# Designing a minibinder against a Mammaliicoccus helix-turn-helix regulator

The starting binder covers a long helix near the target's C-terminus, an adjoining stretch of loop and part of a helix near the N-terminus. This surface, a mixture of hydrophobic and charged side chains, belongs to a helix-turn-helix transcriptional regulator from Mammaliicoccus.

Target sequence: MPNKDLATKLRYFRKAKKLTQKDVADHLNITPQAYQRYESQTNTNEPNLENLKKLSVLFDINLGELINEKENTNSIEDTEVLMFSDKEGWDELSEDRKKEIMRELSDLADFYIEKDKKAKGDQ

Starting binder, 91 residues: SLSARELLRIYAKLGKNPLYEAFAYLLAYKYAKREGIISPEIAVEALRDALKAHRENPSSYREVIEDKREISPDIGEMLEAVRRILRRIAQ

Modelled complex:
């Protein structure tokens, strides 16, 4: 099964350091093609622990940031907490009204994303 | 009471950010979840950078788009989509 989360993180951190795939491959002493596969959304081969440690050092991040997928709590609920931290007026609303507004916002977000995607996809 | 859409429009026109930014984060999260190409965690972080810059100077949002686009075209496209959607709602 592909590890899409790791592939996405590797690409993000490499580009943040302004490194090419060849640059990273050279650091790992592997071929550029072998490294390119690690960044593929369809790749099922993961770097071994030694190479993951080298990558964490190269990207200046903790090893856990590369391999710890389940510590990510980017649920809609976490987003809600961030959204309403400056919340004059929000706290005066009933819990039922808060739930209704969030449901409406979720539906509205889905609607606009689909509309934007269709407008871009239509010639 | 006003619908969520009407509240977002009013807040966007008045420059009040709590609900406007909340909706922006929701857009980034859902955009990433729909395509699966962008990690929702990374999408939310990229938007946070853009909104922080926007608070200081509205034109800085575009600069963040270009910076993130160099890292990932998909993140750049997400930030552009969020911006287009928010501007449409503000009209």
């Amino acid at each position: 099964m592909p590890n899409k989360d790791l592939a996405t993180k590797l690409r993000y951190f490499r580009k943040a350091k302004k490194l090419t795939q060849k640059d990273v491959a050279d650091h790992l002493n592997i071929t550029p093609q072998a490294y390119q596969r690690y960044e593929s959304q369809t790749n099922t081969n993961e770097p071994n622990l030694e190479n993951l440690k080298k990558l964490s050092v190269l990207f200046d991040i903790n090893l856990g940031e590369l391999i710890n997928e389940k510590e990510n709590t980017n649920s809609i609920e976490d987003t809600e907490v961030l959204m309403f931290s400056d919340k004059e007026g929000w706290d005066e609303l009933s819990e039922d009204r808060k739930k209704e507004i969030m449901r409406e916002l979720s539906d509205l977000a889905d609607f606009y994303i689909e509309k934007d995607k269709k407008a871009k996809g239509d010639q | 009471s006003l619908s969520a859409r009407e509240l977002l429009r009013i807040y966007a026109k008045l420059g009040k950010n709590p609900l406007y930014e909340a909706f922006a984060y929701l857009l980034a999260y859902k955009y990433a979840k729909r395509e699966g190409i962008i990690s929702p965690e990374i999408a939310v972080e990229a938007l946070r950078d853009a909104l922080k810059a926007h608070r200081e100077n509205p034109s800085s949002y575009r600069e963040v788009i270009e910076d993130k686009r160099e890292i990932s075209p998909d993140i750049g496209e997400m930030l552009e989509a969020v911006r287009r959607i928010l501007r449409r709602i503000a009209q």

All structures and binding effects here are computed, so however plausible, they remain unmeasured predictions. Each step makes replacements in the best binder so far, the incumbent, and is judged against it. Residues belong to the binder unless identified as the target's.

## Step 1

Lys30 hydrogen-bonds to target Ser106 and forms a salt bridge with target Asp110, while Ile71 rests against target Tyr12 and Lys15. What does Lys30His/Ile71Trp do?

Prediction: The pair is expected to reduce affinity greatly, and the starting design stays. No reliable bound arrangement emerges. A shorter, mostly neutral histidine probably loses the salt bridge, though the bulky tryptophan could also interfere.

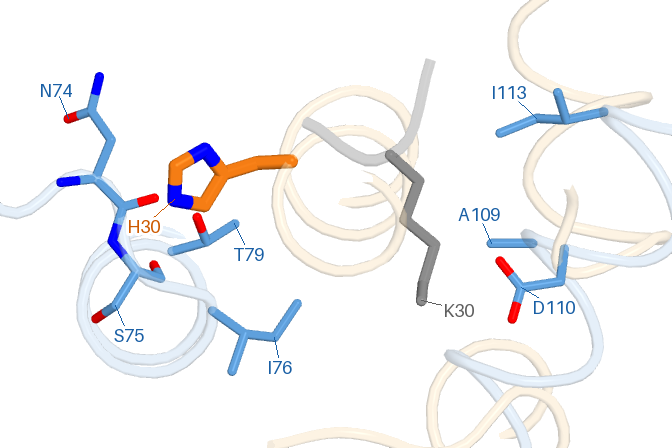
Lys30His overlaid on the earlier pose near target Ala109, Asp110 and Ile113, with the old side chain gray, the new one orange and target residues blue. Only one of the repeated predictions is pictured each time, with dashes for its possible hydrogen bonds; the text goes by what most predictions agree on, which may be fewer bonds.

## Step 2

Ala22 sits against target Met83 and Phe84, Ile42 touches target Tyr12, and loop residue Asn57 has no lasting contact. How does Ala22Leu/Ile42Thr/Asn57Gln fare?

Prediction: Predicted binding is reduced, so the incumbent stands. The variant cannot be placed with confidence. Leucine may crowd the target loop, or threonine may weaken a hydrophobic contact.

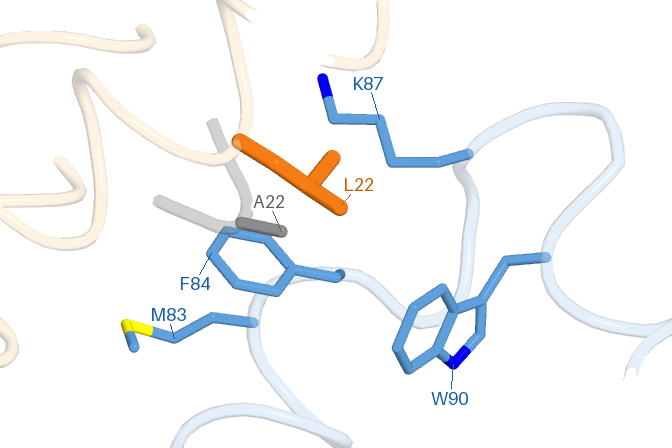
Ala22Leu beside target Met83, Phe84, Lys87 and Trp90.

## Step 3

Lys30 and Arg34 form salt bridges with target Asp110 and Glu114 respectively, and Glu41 grazes target Lys9 and Asn74. What follows from Lys30Leu/Arg34Gln/Glu41Ile?

Prediction: The set is predicted to be harmful and is dropped. Its contacts are uncertain, but removing positive charges opposite an acidic patch is a plausible cause.

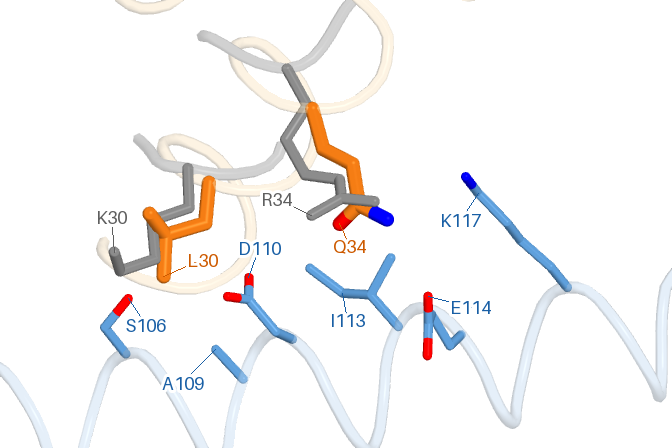
Lys30Leu/Arg34Gln facing target Asp110, Ile113 and Glu114.

## Step 4

In helix 2, Pro18 touches target Asp86, and Phe23 lies against target Leu105, Leu108 and Ala109. Does Pro18Ala/Phe23Asn help or hurt?

Prediction: It is expected to reduce affinity and is not kept. No dependable pose results. A small, polar asparagine is probably a poor match for the hydrophobic face that phenylalanine covers.

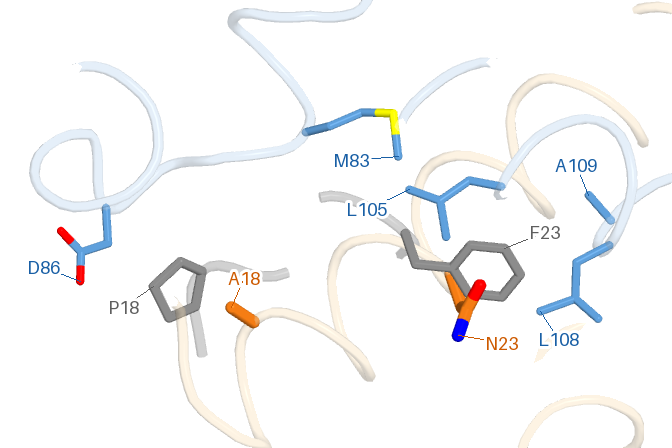
Pro18Ala/Phe23Asn with target Asp86, Leu105, Leu108 and Ala109.

## Step 5

Leu19 contacts target Phe84, whereas Pro73 in helix 5 has no regular target partner. What is the effect of Leu19Phe/Pro73Ala?

Prediction: The incumbent stays, because predicted binding is reduced. The variant's placement is unresolved, so crowding by the larger ring is only a guess.

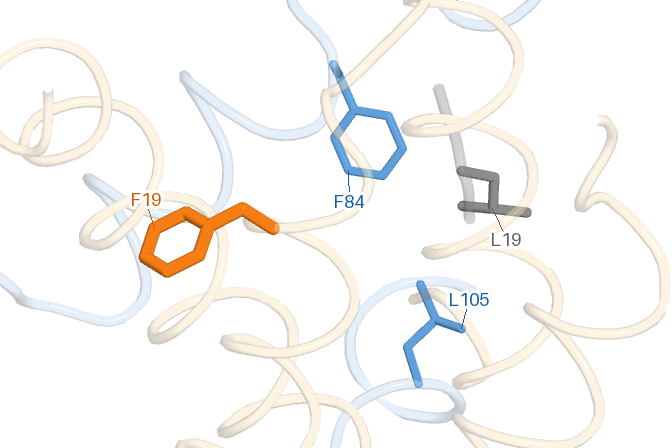
Leu19Phe overlaid on the earlier pose beside target Phe84 and Leu105.

## Step 6

Loop residue Ser39 brushes target Asp5, Lys68 brushes target Tyr12, and Pro73 makes no consistent contact. How does Ser39His/Lys68Trp/Pro73Glu compare?

Prediction: These replacements are predicted to be harmful and are discarded. No trustworthy contacts are available to explain why. Both variants lacking Pro73 lose ground, which hints at a role in shaping the binder, but neither isolates it.

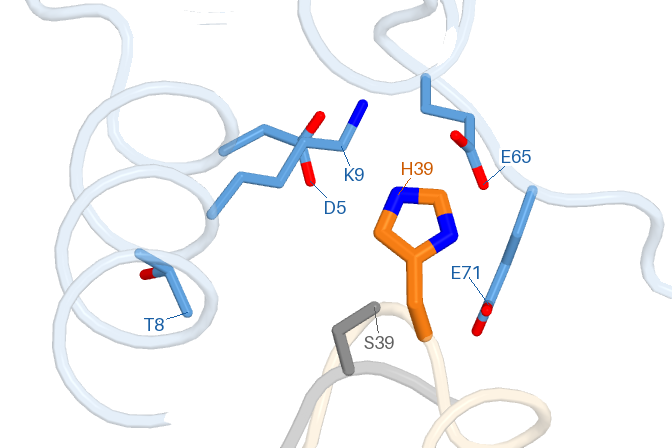
Ser39His near target Asp5, Thr8 and Lys9.

## Step 7

Lys33 in helix 2 has no stable target contact, and Glu41 in helix 3 only skims target Lys9 and Asn74. What does Lys33Met/Glu41Tyr bring?

Prediction: The pair is expected to enhance affinity and enters the incumbent. Met33 now rests on target Asn74, while Tyr41 finds no steady partner. The added packing may help, although the two effects cannot be separated.

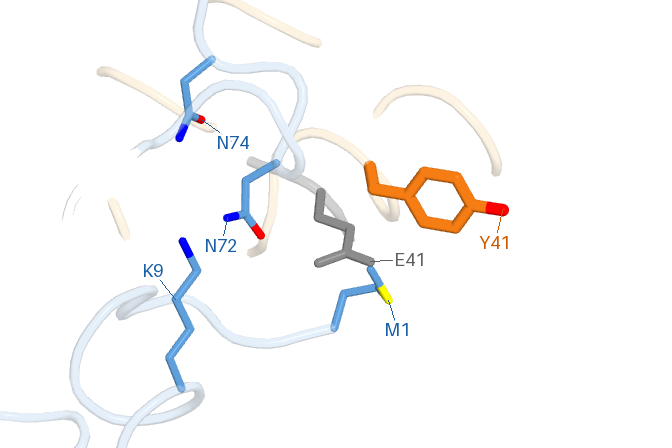
Glu41Tyr near target Lys9, Asn72 and Asn74.

## Step 8

Leu26 lies against target Leu105, Ser106 and Ala109, while Arg5 and Glu45 lack persistent contacts in this incumbent. What happens with Arg5Glu/Leu26His/Glu45Tyr?

Prediction: Predicted binding is improved, and all three carry forward. Glu5 touches target Leu108, and His26 nestles among target Ile76, Met102, Leu105 and Ser106. Tyr45 meets target Phe13, Ile61 and Leu82 and hydrogen-bonds to target Glu65 and the target Asn62 backbone. A ring with a polar tip seems suited to this mixed pocket, though the credit is shared.

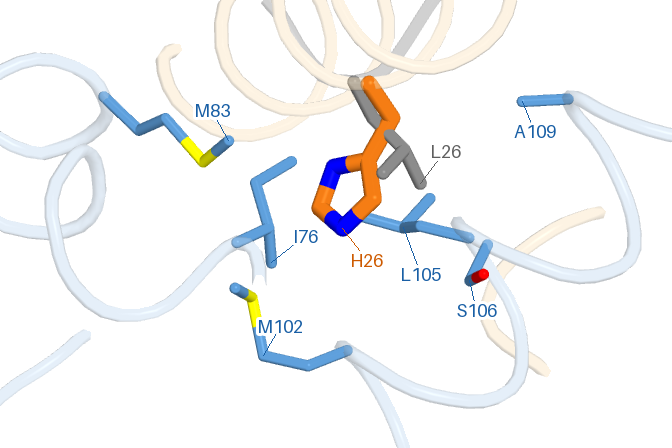
Leu26His, with the old binder overlaid on the new pose, among target Ile76, Met102, Leu105 and Ser106.

## Step 9

Pro40 touches target Lys70, Tyr41 now contacts target Lys9, Glu65, Asn68 and Thr79, and Arg84 pairs with target Asp116. How does Pro40Arg/Tyr41Asn/Arg84Lys perform?

Prediction: The combination is predicted to be harmful and is set aside. Arg40 forms a salt bridge with target Glu71, Asn41 hydrogen-bonds to target Glu65 and Glu71, and Lys84 keeps the existing bridge. Losses elsewhere, including the bond from Arg9 to target Tyr112, may outweigh these polar gains.

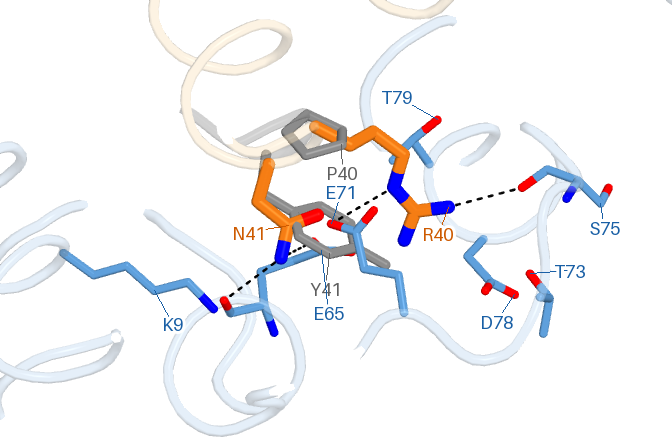
Pro40Arg/Tyr41Asn with target Lys9, Glu65 and Glu71.

## Step 10

Tyr41 still lies against target Lys9, Glu65, Asn68 and Thr79, and Asp74 in helix 5 has no lasting contact. What comes of Tyr41Ser/Asp74Glu?

Prediction: This pair is predicted to be helpful and is adopted. Ser41 hydrogen-bonds to target Glu65 as Tyr45 loses its bond there, and Tyr29 gains one to the target Asn74 backbone. A compact hydroxyl may fit this polar edge more easily than a large ring.

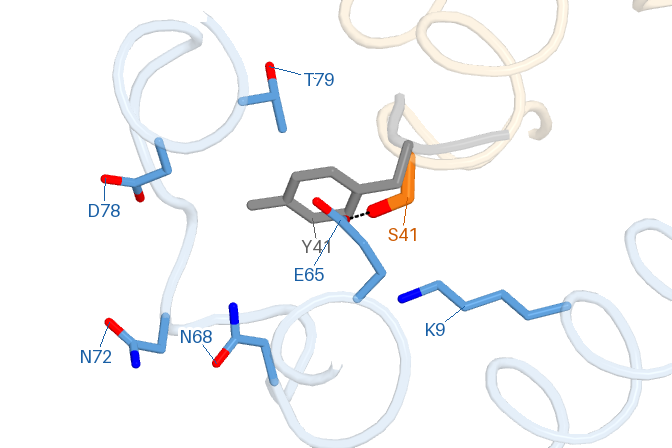
Tyr41Ser beside target Lys9, Glu65, Asn68 and Thr79.

## Step 11

Asp67 just reaches target Lys18, and Ile75 has no regular target partner. What does Asp67Glu/Ile75Val do?

Prediction: Predicted binding is essentially unchanged, and the incumbent remains. Glu67 still only grazes target Lys18, Val75 meets target Tyr12, and His26 loses a hydrogen bond to the target Met102 backbone. Gain and loss may cancel.

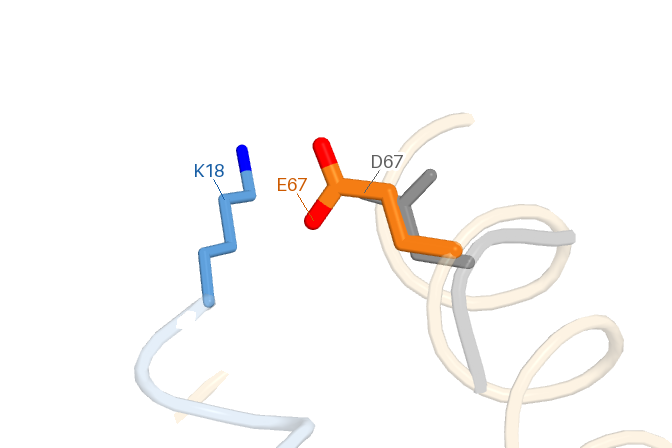
Asp67Glu next to target Lys18.

## Step 12

Ser41 hydrogen-bonds to target Glu65, while His54, further along helix 3, makes no consistent contact. How does Ser41Tyr/His54Tyr fare?

Prediction: It is expected to reduce affinity sharply and is rejected. Tyr41 touches target Glu65 without the hydrogen bond, Tyr54 finds no partner, and helix 1 loses contacts with target Leu105 and Tyr112. Earlier incumbents carry Tyr41, so it may not explain the whole drop; Tyr54 could disturb the binder itself.

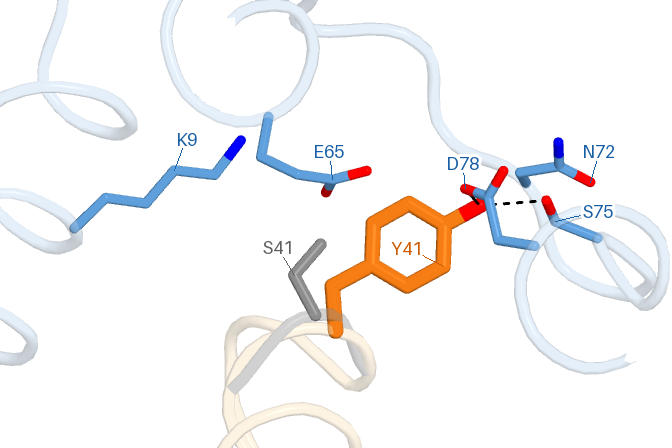
Ser41Tyr near target Lys9, Glu65 and Asn72.

## Step 13

Glu5 touches target Leu108 and hydrogen-bonds to target Tyr112, and Tyr45 sits among target Phe13, Ile61, Glu65 and Met83. What follows from Glu5Arg/Tyr45Glu?

Prediction: Predicted binding is greatly reduced, leaving the incumbent in place. The binder shifts. Arg5 still meets target Leu108, but Glu45 merely brushes target Leu82, and Arg48 loses its salt bridge to target Asp60. Glutamate probably suits neither the hydrophobic pocket nor its acidic rim.

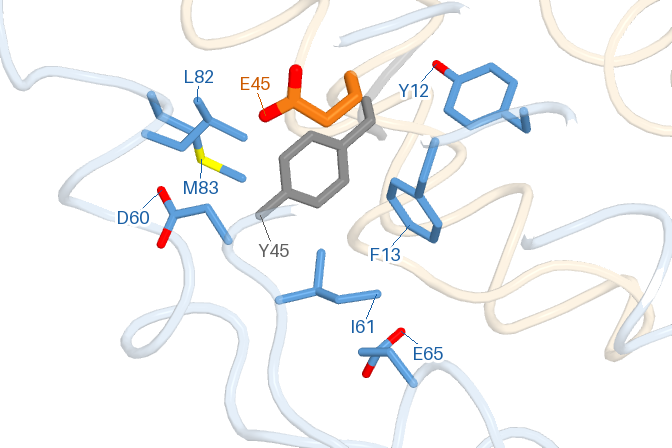
Tyr45Glu with target Phe13, Asp60, Ile61, Glu65 and Leu82.

## Step 14

Lys68 now leans on and hydrogen-bonds to target Tyr12, and Ala81 lightly touches target Asp116. Does Lys68Phe/Ala81Gly help or hurt?

Prediction: The pair is predicted to be very harmful and is dropped. No convincing complex emerges. Phenylalanine cannot supply lysine's hydrogen bond, and glycine may destabilize helix 5.

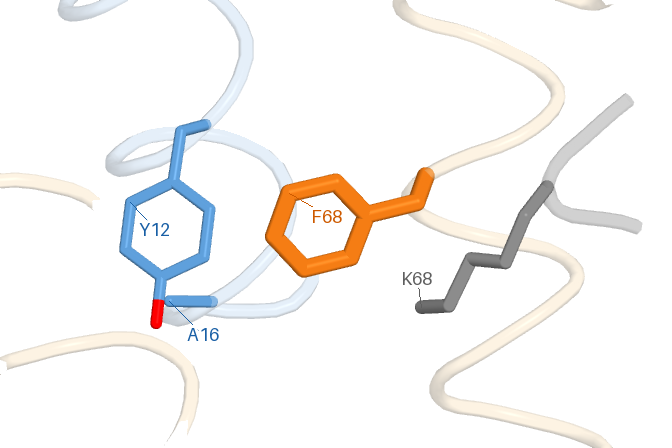
Lys68Phe beside target Tyr12 and Ala16.

## Step 15

Leu27 contacts target Ala109 and Ile113, and Lys30 bonds with target Ser106 and Asp110. What is the effect of Leu27Ile/Lys30Arg?

Prediction: The change is predicted to be harmless, but it does not displace the incumbent. Ile27 keeps the same partners, and Arg30 retains the salt bridge without the hydrogen bond to target Ser106. Alongside steps 1 and 3, this suggests that positive charge is what counts at position 30.

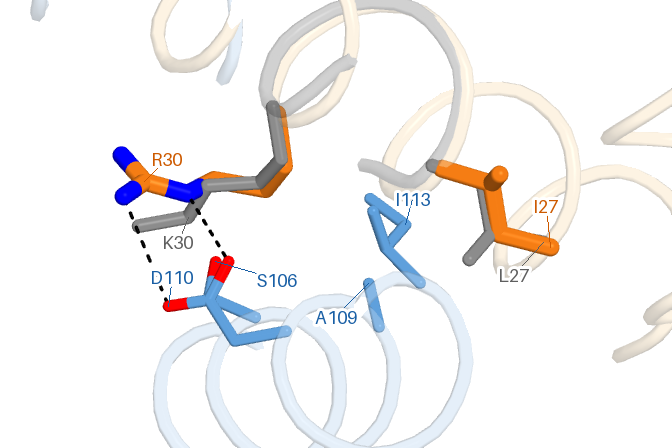
Leu27Ile/Lys30Arg facing target Ser106, Ala109, Asp110 and Ile113.

## Step 16

Glu21 hydrogen-bonds to target Ser85, Tyr25 rests on target Met83, and His26 bonds to the target Met102 backbone. What happens with Glu21Leu/Tyr25Arg/His26Arg?

Prediction: The set is expected to reduce affinity severely and is discarded. Its pose is too uncertain to read. Leucine cannot make glutamate's hydrogen bonds, and long, charged arginines probably fit poorly among hydrophobic neighbors.

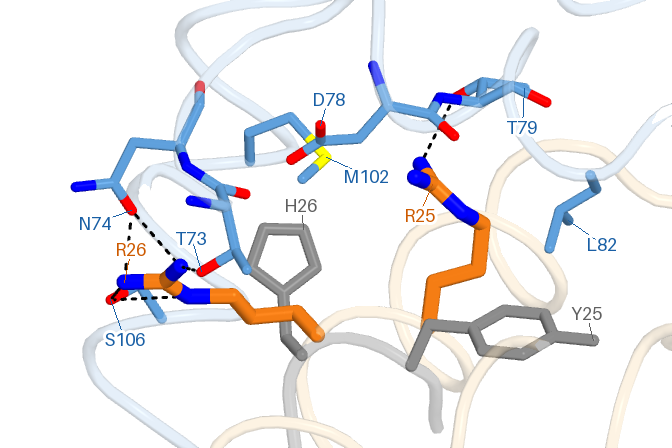
Tyr25Arg/His26Arg near target Leu82, Met102 and Ser106.

## Step 17

Pro18, near the start of helix 2, now only skims target Phe84 and Asp86, and Ile75 has no stable contact. How does Pro18Ser/Ile75Val compare?

Prediction: Predicted binding is improved, giving a new incumbent. Ser18 tucks against target Phe84, Lys87 and Trp90 and hydrogen-bonds to the backbone of target Glu88 and Trp90. Tyr11 gains a backbone partner in target Gly89, while Val75 just grazes target Tyr12. Serine's grip on the loop is the likelier cause, since Ile75Val also appears in the neutral step 11, but neither is tested alone.

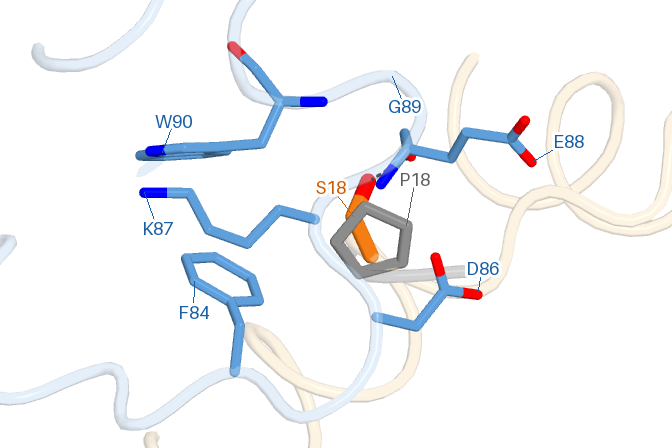
Pro18Ser beside target Phe84, Lys87, Glu88, Gly89 and Trp90.

## Step 18

Glu21 hydrogen-bonds to target Ser85 and Asp86. His26 sits among target Ile76, Leu105 and Ser106 and bonds to the target Met102 backbone. What does Glu21Ser/His26Leu do?

Prediction: It is predicted to be strongly harmful, so the incumbent holds. The binder moves, Ser21 has no lasting contact, and Leu26 scarcely reaches target Met83. Serine is probably too short to reach the loop, and leucine lacks histidine's hydrogen-bonding ring.

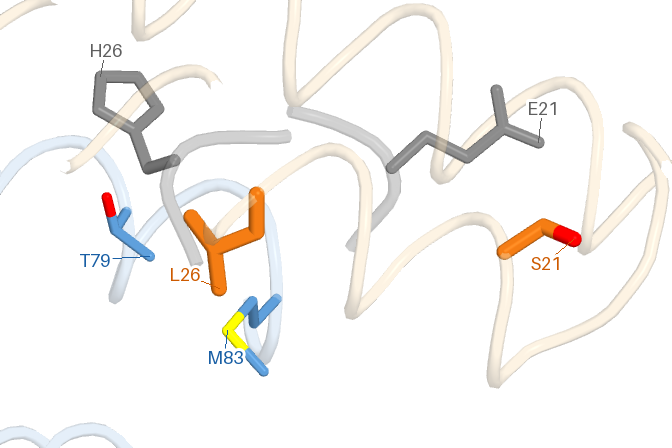
Glu21Ser/His26Leu, with the old binder overlaid on the new pose, near target Thr79 and Met83.

## The resulting design

The best design comes from step 17, and its predicted binding is greatly improved over the start. It carries Arg5Glu/Pro18Ser/Leu26His/Lys33Met/Glu41Ser/Glu45Tyr/Asp74Glu/Ile75Val.

Final sequence: SLSAEELLRIYAKLGKNSLYEAFAYHLAYKYAMREGIISPSIAVYALRDALKAHRENPSSYREVIEDKREISPEVGEMLEAVRRILRRIAQ

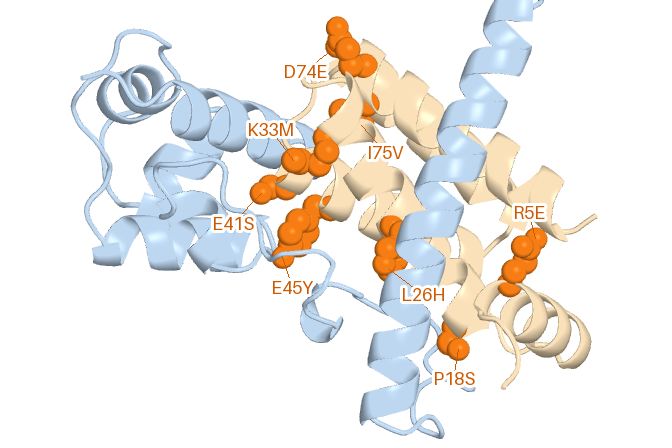
The final complex, with the target pale blue, the binder pale orange and side chains that differ from the start as orange spheres.

## What this target wants from a binder

Because replacements come in groups, preferences at single positions are inferences. The predictions favor helix 2 as the core of the interface. Its Ser18 and Glu21 hydrogen-bond to the target loop from Ser85 to Trp90, and His26 combines packing with a bond to the target Met102 backbone. Around them belong a small residue at 22 and hydrophobic or aromatic ones at 19, 23, 25 and 27. Positive side chains at 30 and 34 complement target Asp110 and Glu114, with either lysine or arginine serving at 30.

On helix 3, the predictions favor tyrosine at 45, against target Phe13 and Ile61, and a small hydroxyl at 41, beside target Glu65. Isoleucines at 42 and 71 cover target Tyr12.

The predictions argue against removing the positive pair, placing arginine at 25 and 26 or glutamate at 45, making position 23 polar, and enlarging 19 or 22. They favor preserving the central packing and bonds to the target backbone over adding polar contacts at the rim.